Substitutions in a minibinder against TusB

The starting design is an 84-residue minibinder that lies against the sulfurtransferase complex subunit TusB, from Bacteria candidate phyla.

Target sequence: MAGVLHLLKGDRPSVAMATIARQVQAGDEVTVALLHGAPAPSLPASVRVHRVPDDVSYDQLLELIFHADQVITW

Starting binder sequence: QPFIFRFSKSSGSKEEEIKLFKEYAKFFEELIKKAKDSEEVQLAKKLFKILFERFKKEGKLSPEQIQKFVKAMIILEALVEEFQ

Predicted starting complex, target first:
């Protein structure tokens, strides 16, 4: 089980959604951090979604980065 | 273009990881001097400030913690390099 963190700024939501769906289907543990102003895409229920800095501080975002096995920026 | 980074274990010594972190930090500082201002650059600068303040306590950090700092620097540089 791999921990995957996606950083979304809203530029490529359909490609990001497809990638996330495949990772969830593969059994990965997926977290999404929405950068300020990014719209929330439609995501599987198992995906944890946070808004930066509204829900998750910059300090907490660093912790997410520290603990992920894979980080993807969009 | 998405940036994808996968992390694997490092067996480097604490001293080697500290040196690597300092090299990445120096490169990041040069990079932001030339970078076009953007939300990504502003985010990277905020995270770098936090990360560097934690790094100043390096005598209290484990080798694993320093490796995580190197990992974070790579991500911050990717956030800045969207036009590189």
């Amino acid at each position: 089980m791999a921990g995957v963190l996606h950083l979304l700024k809203g530029d490529r939501p359909s490609v990001a959604m497809a990638t996330i769906a495949r990772q969830v289907q593969a059994g990965d543990e997926v977290t999404v951090a929405l950068l300020h102003g990014a719209p929330a895409p439609s995501l599987p229920a198992s995906v944890r979604v946070h808004r930066v800095p509204d829900d998750v501080s910059y300090d907490q975002l660093l912790e997410l980065i520290f603990h992920a096995d894979q980080v993807i920026t969009w | 273009q998405p940036f994808i980074f996968r992390f694997s274990k490092s067996s480097g010594s604490k001293e080697e990881e500290i040196k690597l972190f300092k090299e990445y930090a120096k490169f990041f500082e040069e990079l932001i001097k030339k970078a076009k201002d953007s939300e990504e650059v502003q985010l990277a600068k905020k995270l770098f400030k936090i990360l560097f303040e934690r790094f100043k306590k390096e005598g209290k950090l484990s080798p694993e913690q320093i490796q995580k700092f190197v990992k974070a620097m790579i991500i911050l540089e990717a956030l800045v390099e969207e036009f590189q």

The binder's first strand pairs with the target strand running from Gln70 to Thr73. Its second and third helices cover a largely hydrophobic surface that includes target Tyr58, Leu62, Ile65 and Phe66, with salt bridges at the edges. All structures and binding effects here are computed predictions, not measurements. Each mutant is made from and compared with the incumbent, the best design so far, and substituted residues are always the binder's.

1. Which better describes the mutant with methionine in place of Phe5, arginine in place of Phe7, aspartate in place of Glu40 and valine in place of Leu43: a stronger binder or a weaker one? A much weaker one, by prediction, and it cannot be placed reliably on the target. Phe5 and Phe7 make backbone hydrogen bonds to target Val71 and Asp69. In the second helix, Glu40 pairs with target Lys9 and Leu43 rests against target Leu35 and Tyr58. With both regions altered, no single substitution can be blamed.

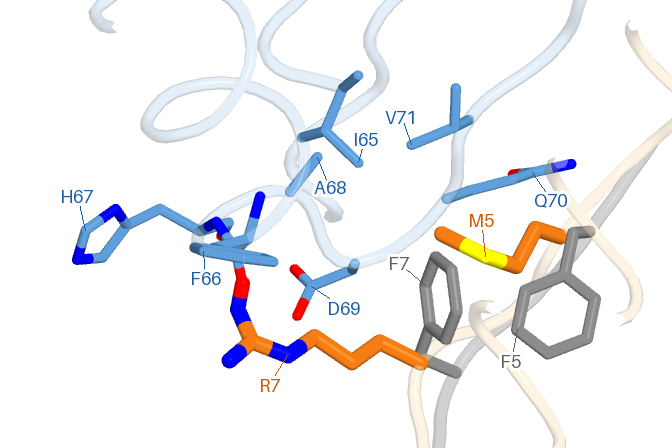
Arginine in place of Phe7 and methionine in place of Phe5 beside target Ile65 to Val71, with old side chains gray, new ones orange and target residues blue. Each close-up shows one of several predicted models, with close polar atoms joined by dashes; some don't hold up in repeat predictions, and the text doesn't count them.

2. Does histidine in place of Lys46 make the binder stickier? No, it is predicted to be less sticky. From the second helix, lysine both lies against target Tyr58 and hydrogen-bonds to it. Histidine keeps the packing but loses the bond, perhaps because its shorter, stiffer side chain cannot reach the same way.

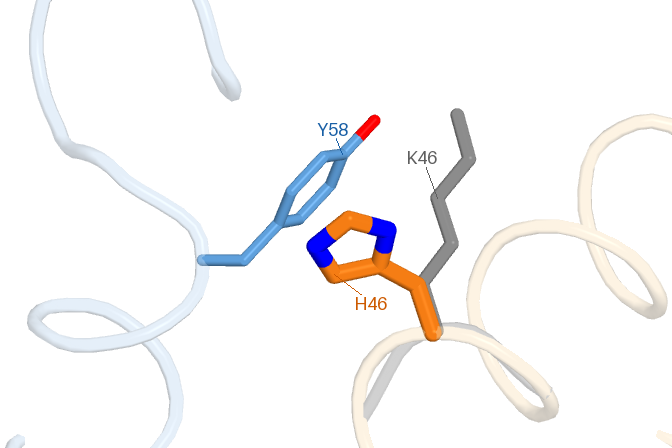
Histidine in place of Lys46, with target Tyr58.

3. Is the mutant with tyrosine in place of Phe3 and glutamate in place of Lys71 predicted to bind more strongly? No, it appears to bind far more weakly. Tyrosine preserves the strand's backbone bond to target Thr73, but glutamate gives up the third helix's hydrogen bonds to the backbone of target Ile65 and Ala68. Lysine can donate to carbonyl oxygens and a carboxylate cannot, so this is the likelier cause, though it is not isolated.

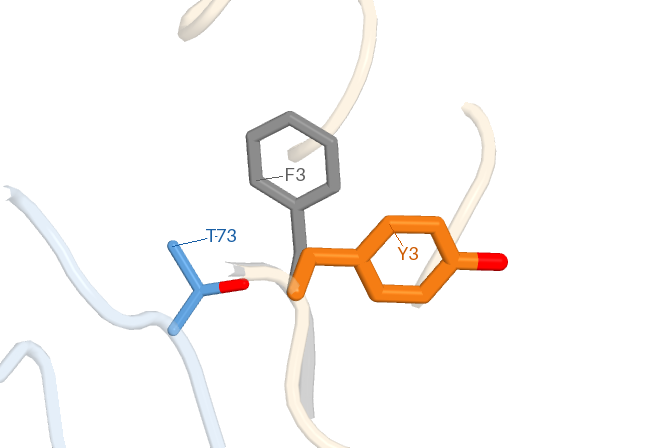
Tyrosine in place of Phe3, with target Thr73.

4. How does glutamate in place of Lys36 alter the way the binder recognises the target? Predicted recognition is essentially unchanged. Neither side chain holds a lasting contact with the target from this loop, which probably explains why reversing the charge matters so little. Binder Leu43 picks up a contact with target His36, but the incumbent stays.

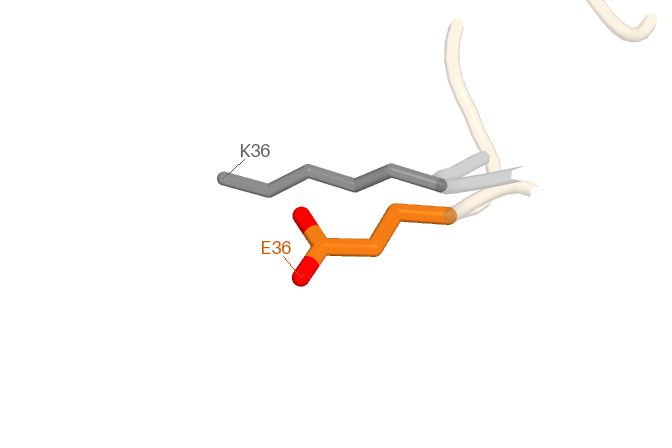
Glutamate in place of Lys36, with no target residue near enough to draw.

5. With glutamine in place of Arg6 and phenylalanine in place of Leu79, is the binder stronger or weaker? Much weaker in the prediction, with no dependable binding arrangement. In the incumbent, Arg6 on the strand lies along target Gln70, and Leu79 in the third helix meets target Thr73. A shorter side chain at the first site or a bulkier one at the second could be responsible.

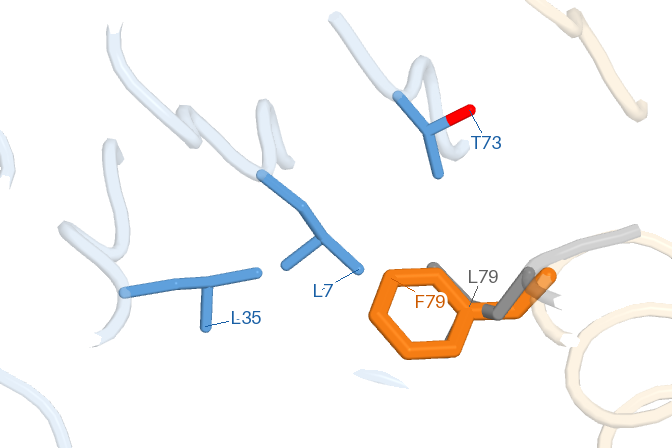
Phenylalanine in place of Leu79, with target Leu7, Leu35 and Thr73.

6. Does phenylalanine in place of Lys68 make the binder stickier? No, it is expected to be far less sticky, and its position on the target becomes uncertain. Lysine in the third helix lies against target Phe66. Pairing two aromatic rings might seem attractive, but this spot may need a flexible side chain whose polar tip can face water.

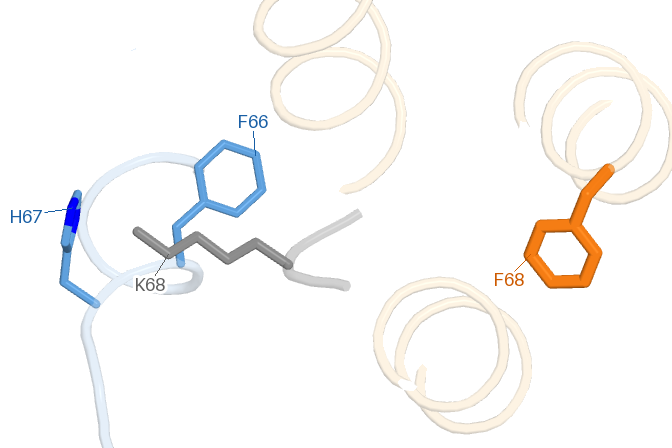
Phenylalanine in place of Lys68, overlaid on the earlier design's pose, with target Phe66 and His67.

7. Is proline in place of Phe69 predicted to strengthen binding? No, the mutant appears to bind much more weakly and finds no convincing fit. The original ring touches target Phe66. Proline removes that ring and lacks the backbone hydrogen that a helix uses for bonding, so it probably disturbs the third helix as well.

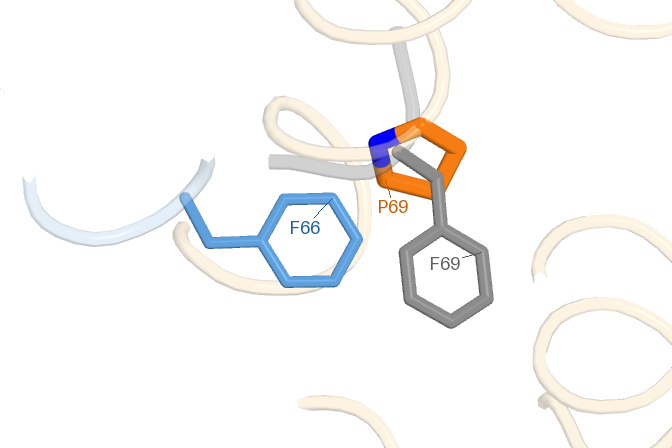
Proline in place of Phe69, with target Phe66.

8. How do alanine in place of Pro2 and phenylalanine in place of Leu79 affect recognition? Predicted recognition worsens sharply, leaving no trustworthy model of the complex. Pro2, just before the strand, sits against target Trp74, and alanine offers less surface. Both mutants with phenylalanine at position 79 fare badly, casting suspicion on that ring beside target Thr73, although neither tests it alone.

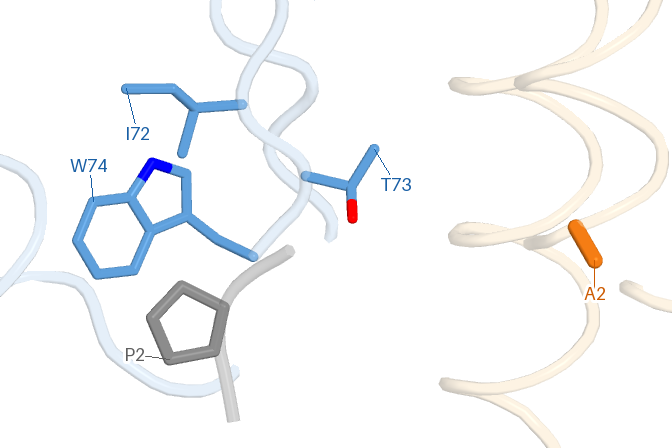
Alanine in place of Pro2, overlaid on the earlier design's pose, with target Ile72, Thr73 and Trp74.

9. Which describes the mutant with isoleucine in place of both Glu40 and Leu51, glutamine in place of Arg54 and threonine in place of Glu82: stronger or weaker? Far weaker, as computed. The second helix loses its salt bridges to target Lys9, Asp59 and Glu63, along with Leu51's contact with target Phe66. The binder shifts, bringing Ile40 to target Tyr58 and Thr82 to target Lys9, while its strand loses hold of target Asp69 and Gln70. The charge pairs may help keep it aligned.

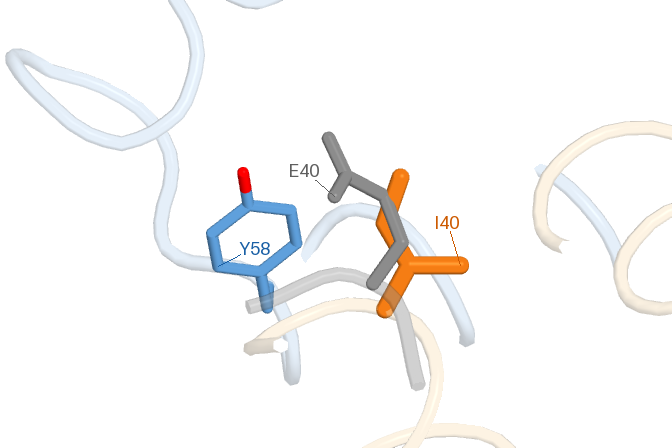
Isoleucine in place of Glu40, with target Tyr58 and the old binder overlaid on the new pose.

10. Is the binder stickier with glutamate in place of Gln1, lysine in place of Arg6, leucine in place of Phe7 and glutamate in place of Phe69? No, it is modelled as far less sticky. Position 1 loses a faint contact with target Arg12, positions 6 and 7 let go of target Gln70 and Asp69, and Glu69 only grazes target Phe66. The end of the strand seems to come loose, but the responsibility cannot be divided.

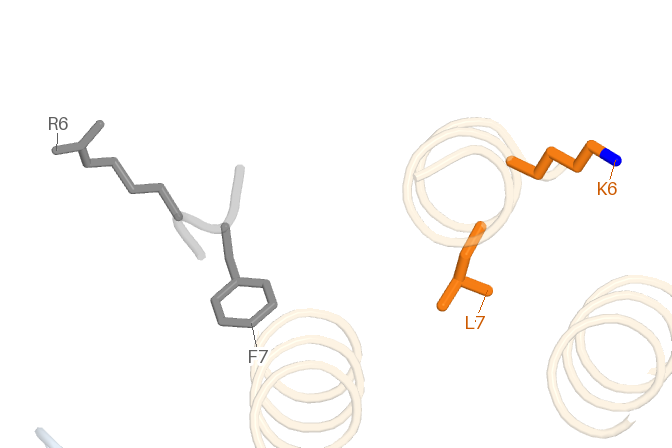
Leucine in place of Phe7 and lysine in place of Arg6, with the old binder overlaid on the new pose and no target residue within drawing range.

11. Are histidine in place of Ile50 and tyrosine in place of Leu79 predicted to tighten binding? No, binding appears much weaker, and the mutant's placement is unreliable. Ile50 in the second helix nestles among target Tyr58, Asp59 and Leu62, where a polar ring may suit less well. Tyrosine also puts another large ring beside target Thr73, so either substitution could be at fault.

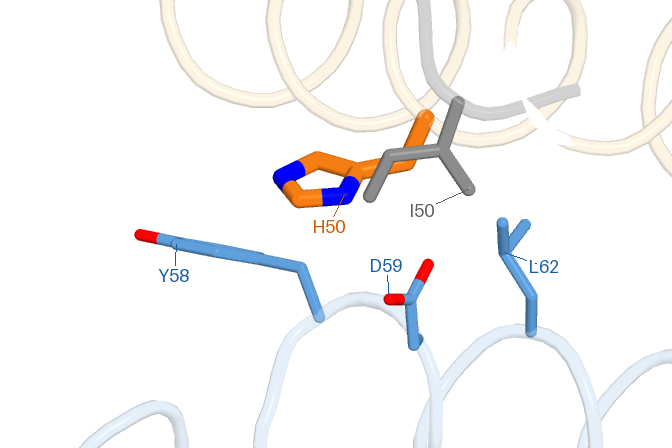
Histidine in place of Ile50, with target Tyr58, Asp59 and Leu62.

12. How does recognition change with tyrosine in place of Phe5, proline in place of Lys9 and glutamine in place of Glu82? It is predicted to improve, and this mutant becomes the incumbent. Tyr5 retains the backbone bond to target Val71, while binder position 9, in a loop, stays clear of the target. In the third helix, Gln82 hydrogen-bonds to both the side chain and backbone of target Thr73, where glutamate had no lasting contact. An amide can donate as well as accept hydrogen bonds, making it a plausible but unproven source of the gain.

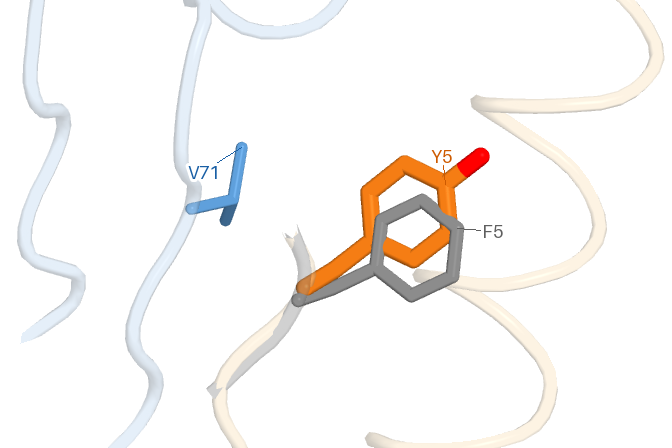
Tyrosine in place of Phe5, with target Val71.

13. Do threonine in place of Glu39 and glutamine in place of Lys68 give a stronger binder or a weaker one? Neither; it is predicted to bind about equally, so the incumbent remains. In the second helix, the shorter threonine only brushes target His36, which glutamate lay against. Gln68 keeps the contact with target Phe66, and binder Phe83 gains one with target Trp74. Position 68 thus seems to accept a flexible polar side chain without needing a charge.

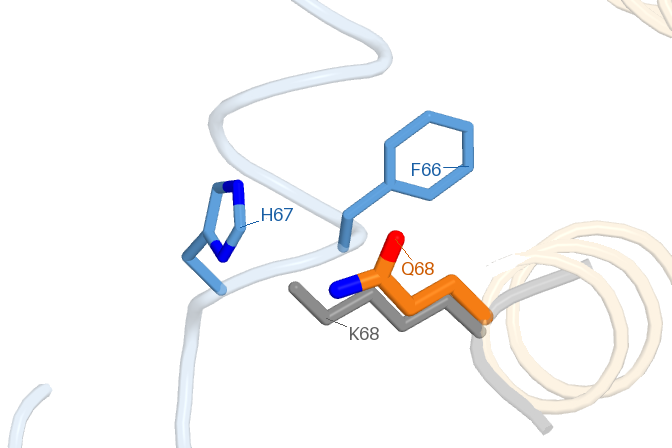
Glutamine in place of Lys68, with target Phe66 and His67.

14. Do lysine in place of Arg54 and serine in place of Phe83 make the binder stickier? Yes, stickier by prediction, and both are carried forward. Lys54 keeps the salt bridge to target Asp59 and trades the one to target Glu63 for contact with target Phe66. Near the binder's end, serine gives up Phe83's contact with target Lys9, and binder Ile50 also leaves target Asp59. These contacts do not readily explain the gain.

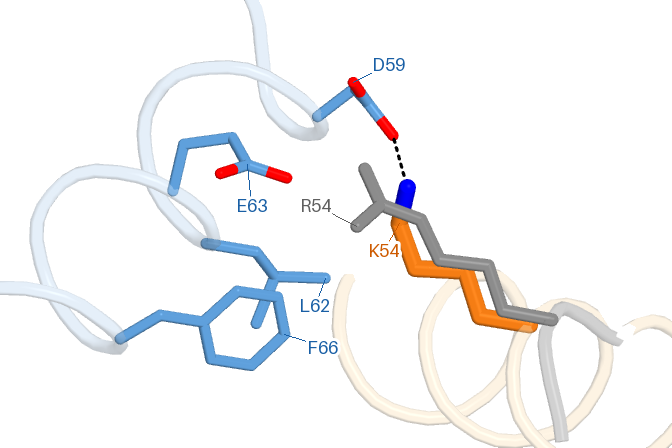
Lysine in place of Arg54, with target Asp59, Leu62, Glu63 and Phe66.

15. Is the mutant with leucine in place of Phe3 predicted to bind more strongly? No, it appears to bind more weakly. The backbone bond to target Thr73 survives, and binder Ile50 and Lys54 even regain target Asp59 and Glu63, respectively. The contacts leave the loss unexplained; perhaps phenylalanine supports the strand within the binder itself.

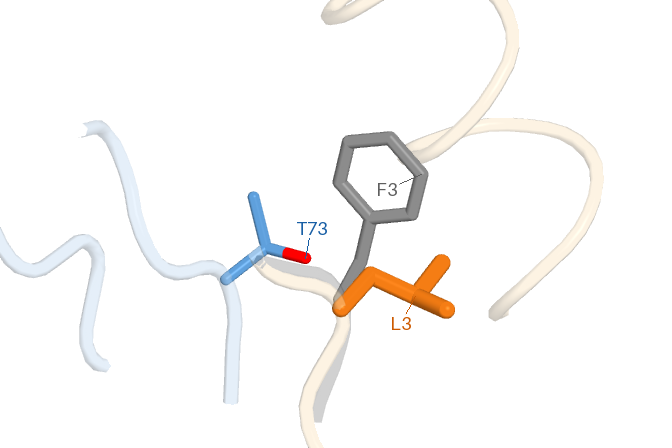
Leucine in place of Phe3, with target Thr73.

16. How does histidine in place of Leu79 alter recognition? It worsens greatly in the prediction, and no binding position can be trusted. Here the replacement of the leucine against target Thr73 is tested alone. Together with the phenylalanine and tyrosine mutants, it suggests a snug site that suits a branched aliphatic side chain better than a flat ring.

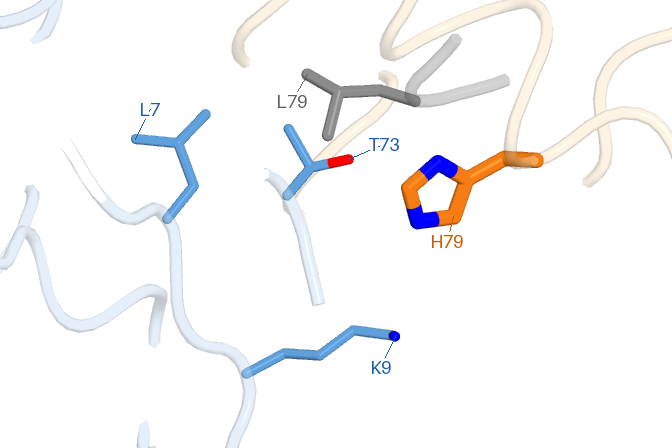
Histidine in place of Leu79, overlaid on the earlier design's pose, with target Leu7, Lys9 and Thr73.

17. With glutamine in place of Phe7, lysine in place of Tyr24, valine in place of Ala25 and aspartate in place of Glu40, is the binder stronger or weaker? Stronger, as modelled, and it becomes the incumbent. Gln7 adds packing to its backbone bond with target Asp69, while positions 24 and 25 in the first helix stay off the target. Asp40 keeps the salt bridge to target Lys9, adds a hydrogen bond to target His36 and avoids glutamate's close approach to the like-charged target Asp11. Binder Gln82 also bonds to target Lys9, though binder Ala72 leaves target Phe66. No substitution earns sole credit, but aspartate, also present in the first mutant, is evidently tolerable in this setting.

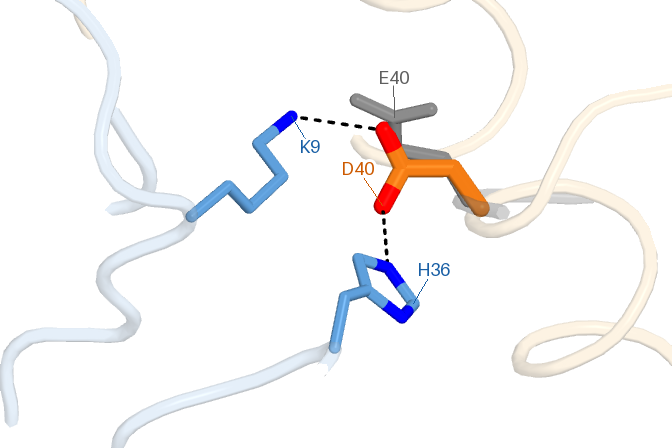
Aspartate in place of Glu40, with target Lys9 and His36.

18. Does tyrosine in place of Phe69 make the binder stickier? Yes, it is predicted to be stickier, and the substitution is kept. In the incumbent, Phe69 no longer holds its contact with target Phe66, and tyrosine restores it. The added hydroxyl makes no evident bond to the target, so the benefit may come from how the ring sits.

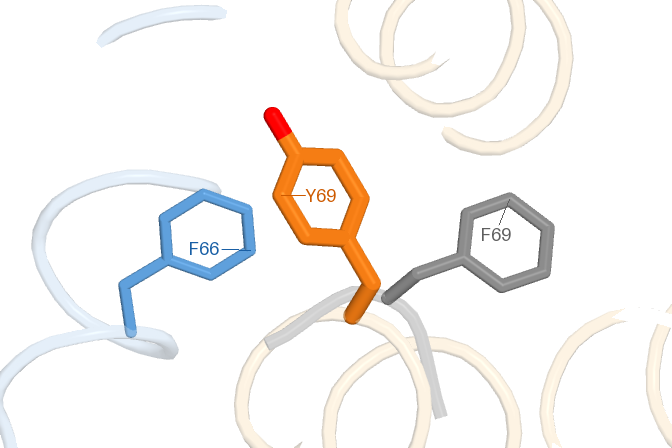
Tyrosine in place of Phe69, with target Phe66.

This last mutant is the best overall, combining the substitutions of mutants 12, 14, 17 and 18. It is predicted to bind far better than the starting design, with a confidently modelled interface.

Final binder sequence: QPFIYRQSPSSGSKEEEIKLFKEKVKFFEELIKKAKDSEDVQLAKKLFKILFEKFKKEGKLSPEQIQKYVKAMIILEALVEQSQ

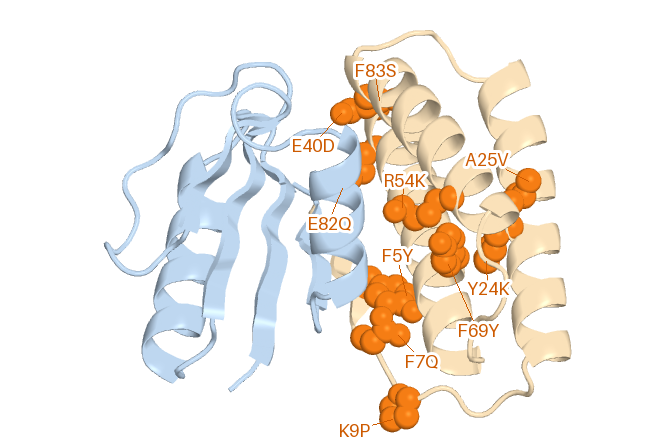
The final complex, with the target pale blue, the binder pale orange and side chains that differ from the start as orange spheres.

What does TusB want from a binder? The predictions favor a strand whose positions 3, 5 and 7 make backbone bonds to target Thr73, Val71 and Asp69, with phenylalanine kept at 3. They favor retaining aliphatic Leu43, Leu47, Ile50, Leu51 and Ile75 over the hydrophobic surface around target Tyr58, Leu62 and Ile65, with Leu79 beside target Thr73. Target Phe66 is well served by binder Tyr69 and a flexible polar residue at 68.

Around this core, the predictions favor matched polar partners: binder Asp40 for target Lys9 and His36, binder Lys46 for target Tyr58, binder Lys54 for target Asp59 and Glu63, binder Lys71 for the target backbone near Ile65, and binder Gln82 for target Thr73 and Lys9. Several of these are supported only by combined substitutions. The predictions argue against rings at binder position 79, phenylalanine at 68, proline at 69, histidine at 46 and leucine at 3, and more tentatively against removing or reversing the charges at 40, 54 and 71.